# Substitutions in a minibinder against a DUF7344 domain-containing protein

The target is a DUF7344 domain-containing protein from Haladaptatus sp. W1.

Target sequence: MNDGEHQHEAGEDTLSTAELHAVLMSEERRQVLQFFLERDESVATMNEVANHLAAPDGGFEEPERAKMALHHALLPKLADTGVLEYDSQSNRTRYRGHKRLEALLSVTSVA

Starting binder sequence: GLSVEVEKEPSGEYAILRVKRPGFKLTARMPAKFAEAAARLVRNNPGVLSRAEDVAIAISVFGPRNAKEPPDIEIEIEYLTPEESQ

The predicted pose of the binder on its target:
Amino acid sequence: MNDGEHQHEAGEDTLSTAELHAVLMSEERRQVLQFFLERDESVATMNEVANHLAAPDGGFEEPERAKMALHHALLPKLADTGVLEYDSQSNRTRYRGHKRLEALLSVTSVA
Amino acid sequence: GLSVEVEKEPSGEYAILRVKRPGFKLTARMPAKFAEAAARLVRNNPGVLSRAEDVAIAISVFGPRNAKEPPDIEIEIEYLTPEESQ
Repeated sequence: MNDGEHQHEAGEDTLSTAELHAVLMSEERRQVLQFFLERDESVATMNEVANHLAAPDGGFEEPERAKMALHHALLPKLADTGVLEYDSQSNRTRYRGHKRLEALLSVTSVA
Repeated sequence: GLSVEVEKEPSGEYAILRVKRPGFKLTARMPAKFAEAAARLVRNNPGVLSRAEDVAIAISVFGPRNAKEPPDIEIEIEYLTPEESQ
């Protein structure tokens, strides 16, 4: 049940163990999540995320390739989980978060 | 609290990682070359990896961090009562 009901913590209860595993298996999806965890704001444009993915330590050589991957694969998958949303009118991504996902993600940054 | 042990199998090809915390025991059989990294991951992140399911995910995804394919890992979890956790 969604909005207007004040029912339960969004994000924390919407991901099964299998879904958490599936999200975390992709290094590219982890990089998108890491982008949001390194900043104070939950909203970012497609360009901001793409520039992060195309940074020297990123997985993409150019922002345009990162934008295509974000549009066709990365953002749709992450949005399906509810961890973030994509506002098609403003072309912005809003990070919603998920406590357990973020905790597990922190383990990979220790290496 | 947390107990993490690694025991190599006689063949040397596989090892058994044993994790015990209040509430559960977890046993993971994996290629021996990954076992110490997985143990280190669990030992170094006790607050994050407090739930059995999270330990299992971390071992499966992050323990062999640079592997191009998931290694052959077999995980078994036993949930414990408070009395069994002592």

All structures and outcomes below are computed predictions, and none has been tested by experiment.

(1) The first mutant combines V61->L, R65->M, E78->K and P82->E. In the binder's second helix, V61 rests against target L24 and M25, and R65 grazes target S109. E78, in the fourth strand, and P82, in a loop, have no stable target contact. Carrying these substitutions, the binder forms a predicted interaction weaker than that of the starting sequence, which remains the working design. L61 adds a contact with target T108, M65 brushes target R30, and the other two stay out of the interface. These contacts do not reveal which change is responsible.

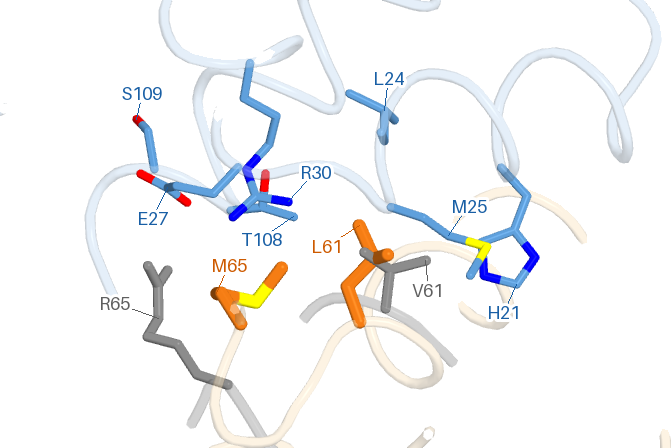
V61->L and R65->M near target L24, M25, R30, T108 and S109, with old side chains in gray, new ones in orange and target residues in blue. These views use one predicted model apiece and draw its polar contacts as dashes; the text counts only contacts that most of the models share.

(2) R51->E reverses the charge of a binder loop residue that lies against target R100, which is also positive. The model says this greatly weakens the interface, and the substitution is dropped. The mutant cannot be placed reliably on the target, so its contacts are unknown. Simple charge pairing would have favored glutamate. One possibility is that a second acid disturbs the nearby salt bridge between binder D54 and target R100.

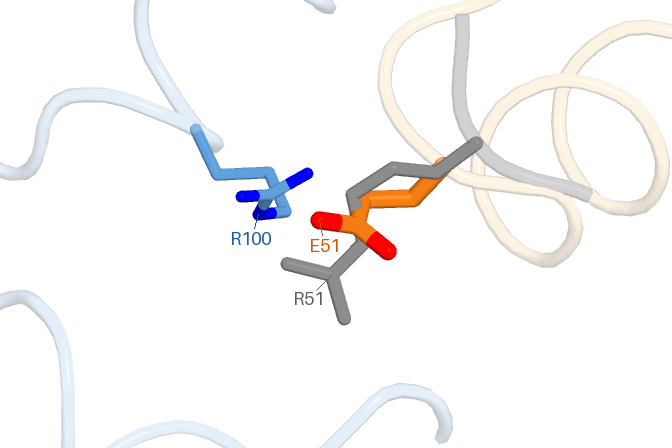
R51->E beside target R100, with the mutant laid onto the earlier design's pose.

(3) R65->N puts a shorter, neutral side chain at the second-helix position that grazes target S109. Predicted binding after this substitution is about the same, and the working design keeps arginine. N65 makes no lasting target contact, and binder R51 stops packing against target R100. Neither lost contact appears to contribute much at this stage.

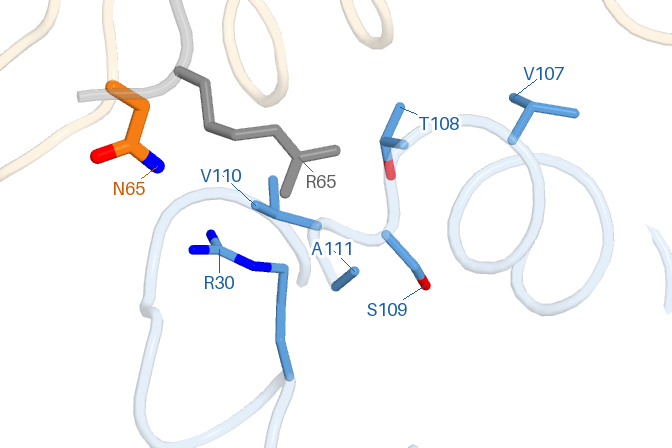
R65->N with target R30 and the stretch from V107 to A111.

(4) V61->L, now alone, enlarges the hydrophobic side chain that rests on target L24 and M25. It would seem to leave predicted affinity higher, and the mutant becomes the working design. L61 keeps both contacts and reaches target T108. Binder S60 also gains a hydrogen bond to target H21, while binder I57 loses contact with target L104. Leucine probably spans the space between two target helices better than valine does. The first mutant's loss therefore seems to involve its other substitutions.

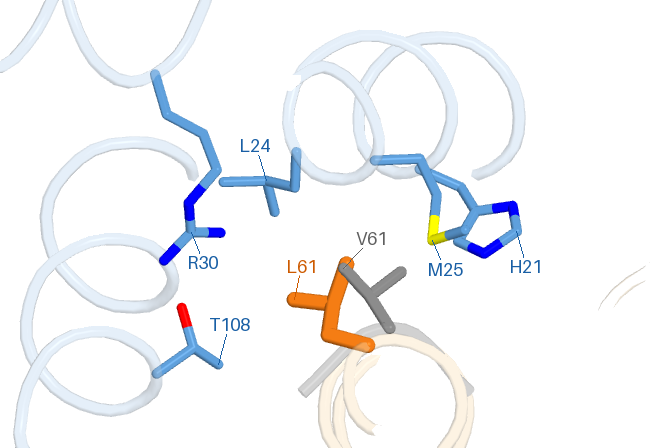
V61->L among target H21, L24, M25, R30 and T108.

(5) V48->E places an acid at a binder loop position that sits against target A103 and V107. With it, the binder forms a predicted interaction far weaker than that of the working design, so valine stays. E48 touches the same two residues, and binder D54 and I57 gain packing against target R100 and L104, respectively. The likely cost is that a charged group gives up water to lie on a nonpolar patch, which the extra contacts do not offset.

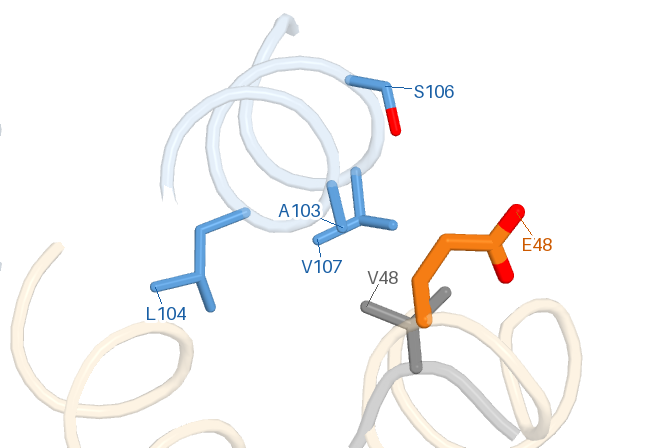
V48->E next to target A103, L104, S106 and V107.

(6) This mutant combines N45->Q, E53->V, I57->V and L61->M. Binder loop residue N45 touches target V107. Along the second helix, E53 meets target T17, I57 meets target T17 and H21, and L61 meets target L24, M25 and T108. The model says the set weakens the interface severely, and it is not kept. No dependable binding arrangement emerges. Reshaping four contacting side chains at once may spoil the fit, but their effects cannot be separated.

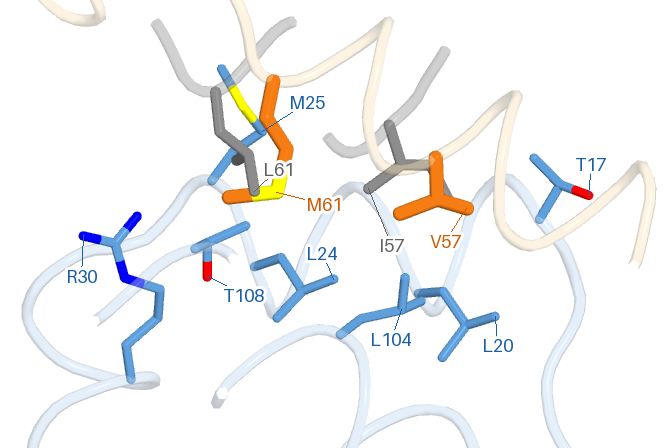
L61->M and I57->V with target T17, L20, L24, M25, L104 and T108.

(7) L49->D, R51->W, L61->V and P64->F are made together. In the binder loop, L49 lightly touches target L104 and V107, and R51 lies against target R100. In the second helix, L61 contacts target L24, M25 and T108, and P64 grazes target M25. Predicted binding afterward is far weaker, and the working design is unchanged. The complex is too uncertain to read contacts from. Undoing the favorable leucine and bringing an acid near nonpolar target residues are both plausible causes.

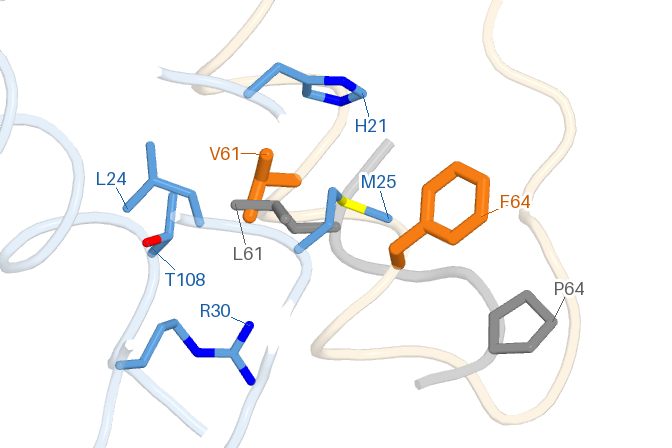
L61->V and P64->F near target H21, L24, M25, R30 and T108.

(8) The next mutant carries L41->F, R51->E, E53->M and S60->Y. L41, in the binder's first helix, skims target V107 and T108. Binder R51 and E53 rest on target R100 and T17, respectively, and binder S60 hydrogen bonds to target H21. It would seem that these changes leave predicted affinity much lower, and they are discarded. The model finds no convincing placement. R51->E had a similar effect alone and may be sufficient here, so little can be concluded about the other three.

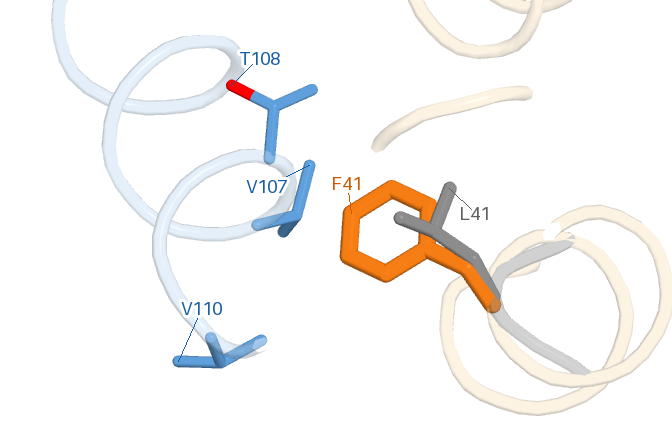
L41->F near target V107, T108 and V110, with the mutant laid onto the earlier design's pose.

(9) P64->I replaces a proline in the second helix that only just reaches target M25. Carrying it, the binder forms a predicted interaction stronger than that of the working design, and the substitution is adopted. I64 itself only brushes target M25 and R30, but other contacts shift. Binder L61 exchanges target M25 for R30, binder D54 packs against target R100, and binder R65 comes close to the like charge of target R30. The hydrogen bond from binder S60 to target H21 is lost. Because proline constrains the backbone and lacks an amide hydrogen, removing it may let the helix settle better against the target.

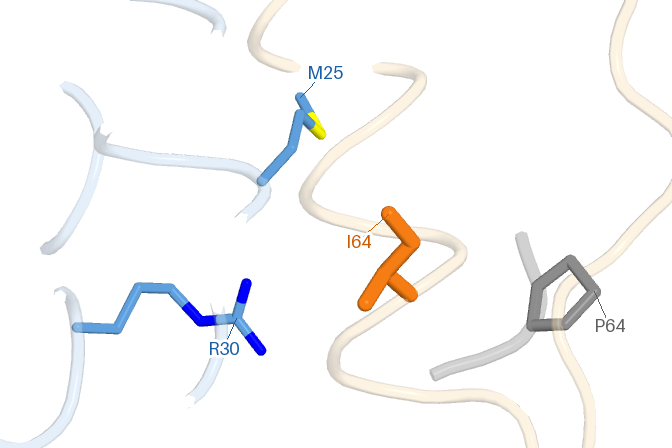
P64->I beside target M25 and R30, with the old binder laid onto the new pose.

(10) This mutant combines V48->L, R51->I, R65->Y and N66->K. Binder V48 sits on target A103 and V107, and binder R51 on target R100. Binder R65, though near target R30, now hydrogen bonds to target T108 and the backbone of target L105, and lies along target T108 and S109. Its neighbor N66 grazes target T108 and V110. The model says the combination greatly weakens the interface, and it is rejected. New contacts cannot be assigned with confidence. Losing the arginine hydrogen bonds at position 65 may contribute, as may either loop change.

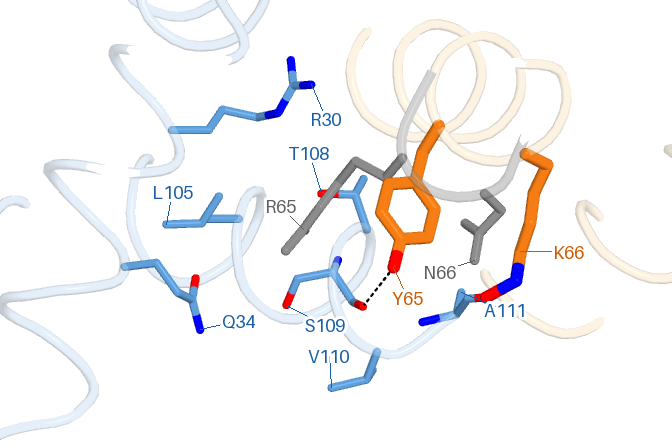
R65->Y and N66->K with target R30, Q34, L105, T108, S109 and V110.

(11) I64->M exchanges the branched side chain that brushes target M25 and R30 for a longer, flexible one. Computed binding after the exchange is weaker, so isoleucine remains. M64 packs more fully against target M25 but no longer touches target R30. Isoleucine's advantage may thus depend on its shape as well as on the absence of proline, and closer contact with target M25 is not enough by itself.

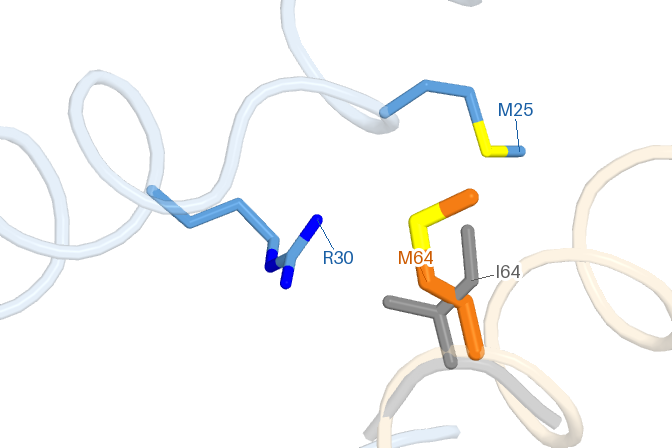
I64->M beside target M25 and R30.

(12) S50->K adds a positive charge at a binder loop position with no persistent target contact. It would seem to leave predicted affinity about where it was, and serine is retained. K50 does not engage the target either. The side chain probably faces solvent, which would explain its tolerance despite lying between the sensitive binder positions 48 and 51.

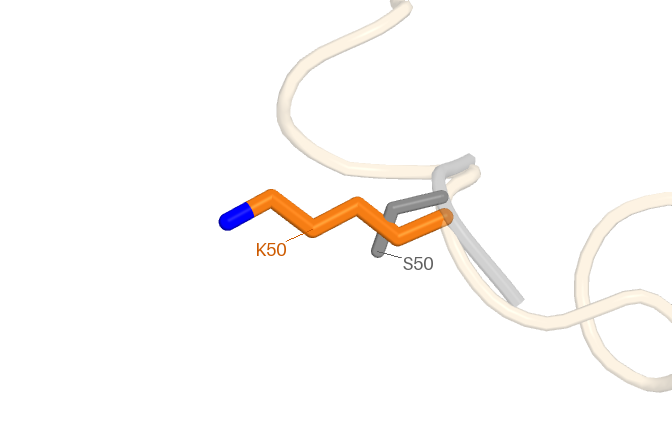
S50->K, with no target residue close enough to be drawn.

(13) E53->K, I57->V, S60->P and I64->Q all fall in the second helix. In the working design, E53 contacts target T17, I57 contacts target L20, S60 contacts target M25, and I64 lightly touches target M25 and R30. Carrying all four, the binder forms a weaker predicted interaction, and none is kept. K53 still meets target T17, but V57 and P60 make only glancing contacts, and binder D54 leaves target L104. Q64 lies against target M25 and hydrogen bonds to its backbone and to target R30. Binder V48 gains a backbone hydrogen bond to target R100, and binder F62 reaches target T108. Looser packing and a proline within the helix may outweigh these gains.

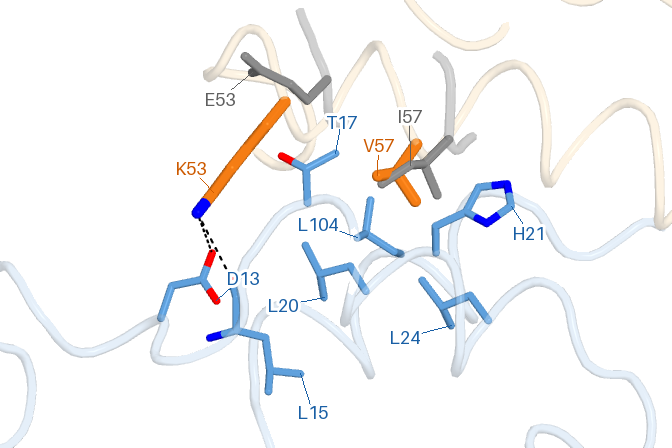
I57->V and E53->K near target D13, T17, L20, H21, L24 and L104.

(14) This mutant pairs A37->P and L41->M in the first helix with S60->K and G63->V in the second. Binder L41 lies against target V107 and T108, and binder S60 against target M25, while A37 and G63 have no stable target contact. The model says the set strengthens the interface, and all four enter the working design. M41 keeps the leucine's contacts, and K60 keeps target M25 while adding a hydrogen bond to target H21. P37 and V63 remain off the interface. Binder F62 gains target T108, and binder D54 loses target L104. The new hydrogen bond could help, as could a less flexible helix without glycine, but no substitution is isolated.

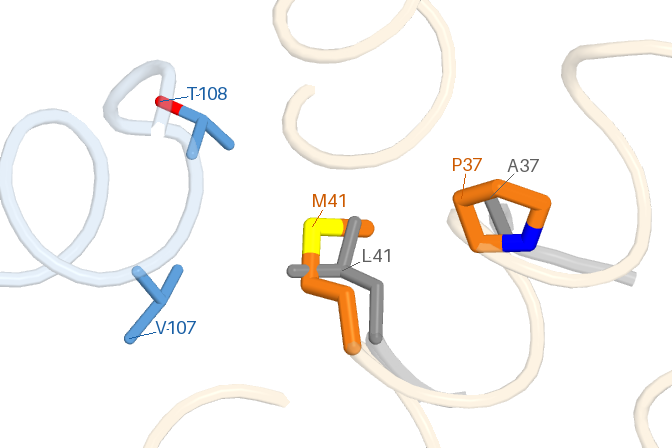
L41->M and A37->P with target V107 and T108.

(15) V48->I, E53->R, A58->Y and K60->R are introduced together. Binder V48 rests on target A103 and V107. In the second helix, E53 touches target T17, A58 skims target L104 and T108, and K60 bonds to target H21 while lying against target M25. Predicted binding after these substitutions is far weaker, and the working design stands. No reliable complex is obtained. Tyrosine may be too large for the space that alanine occupies, although the other changes could also be responsible.

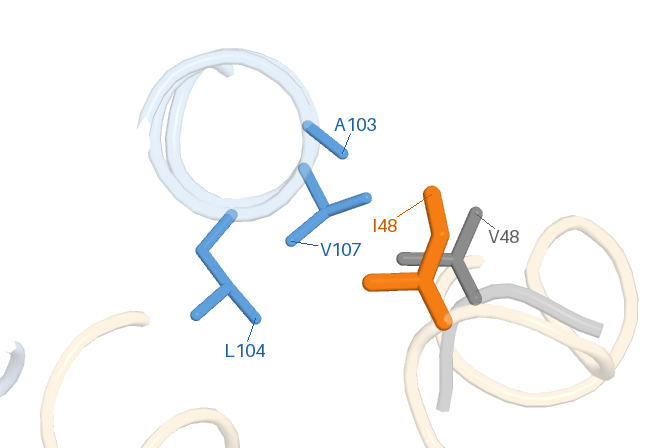
V48->I next to target A103, L104 and V107.

(16) I57->T puts a smaller, polar side chain at a second-helix position that now packs against target H21. It would seem to leave predicted affinity lower, and isoleucine is kept. T57 hydrogen bonds to target H21, but binder K60 loses its own bond to that residue, while binder D54 regains target L104. The mutant appears to trade one hydrogen bond for another while giving up hydrophobic bulk.

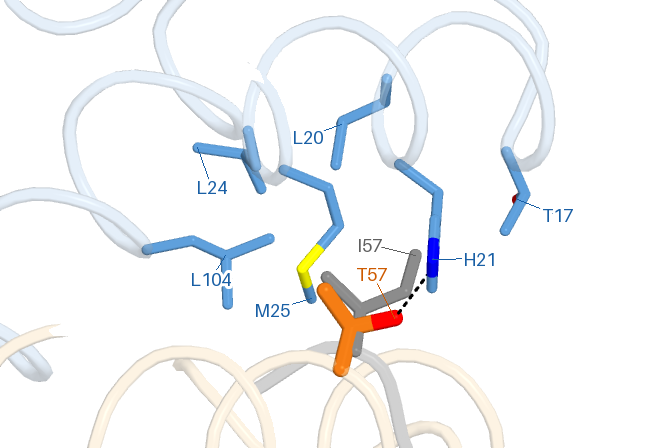
I57->T among target T17, L20, H21, L24, M25 and L104.

The best design overall is mutant 14, which carries A37->P, L41->M, S60->K, V61->L, G63->V and P64->I. Its interface is modelled with confidence, and its predicted binding is far better than that of the starting binder.

Final binder sequence: GLSVEVEKEPSGEYAILRVKRPGFKLTARMPAKFAEPAARMVRNNPGVLSRAEDVAIAIKLFVIRNAKEPPDIEIEIEYLTPEESQ

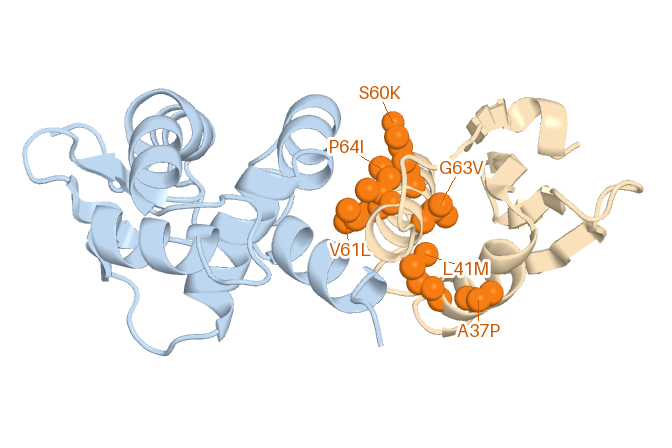
The whole final complex, with the target in pale blue, the binder in pale orange and side chains that differ from the start as orange spheres.

Against this target, the predictions favor a second helix with well-fitted hydrophobic side chains. Single substitutions support leucine over valine at 61, facing target L24, R30 and T108, isoleucine over threonine at 57, and isoleucine over proline or methionine at 64. Binder V48 covers target A103 and V107 and appears to need a nonpolar side chain, while binder M41, N45 and F62 add contacts around target V107 and T108.

The favored design surrounds this packing with polar contacts: binder D54 forms a salt bridge with target R100, binder K60 hydrogen bonds to target H21, and binder R65 hydrogen bonds to target T108 and the L105 backbone. Their individual value is not established. Arginine is favored at binder position 51 despite the nearby target R100, since every mutant replacing it fares far worse, though only glutamate is tested alone. The predictions disfavor acids at 48 and 51, giving up hydrophobic bulk at 57 for a hydrogen bond, and most combinations that change several contacting residues at once.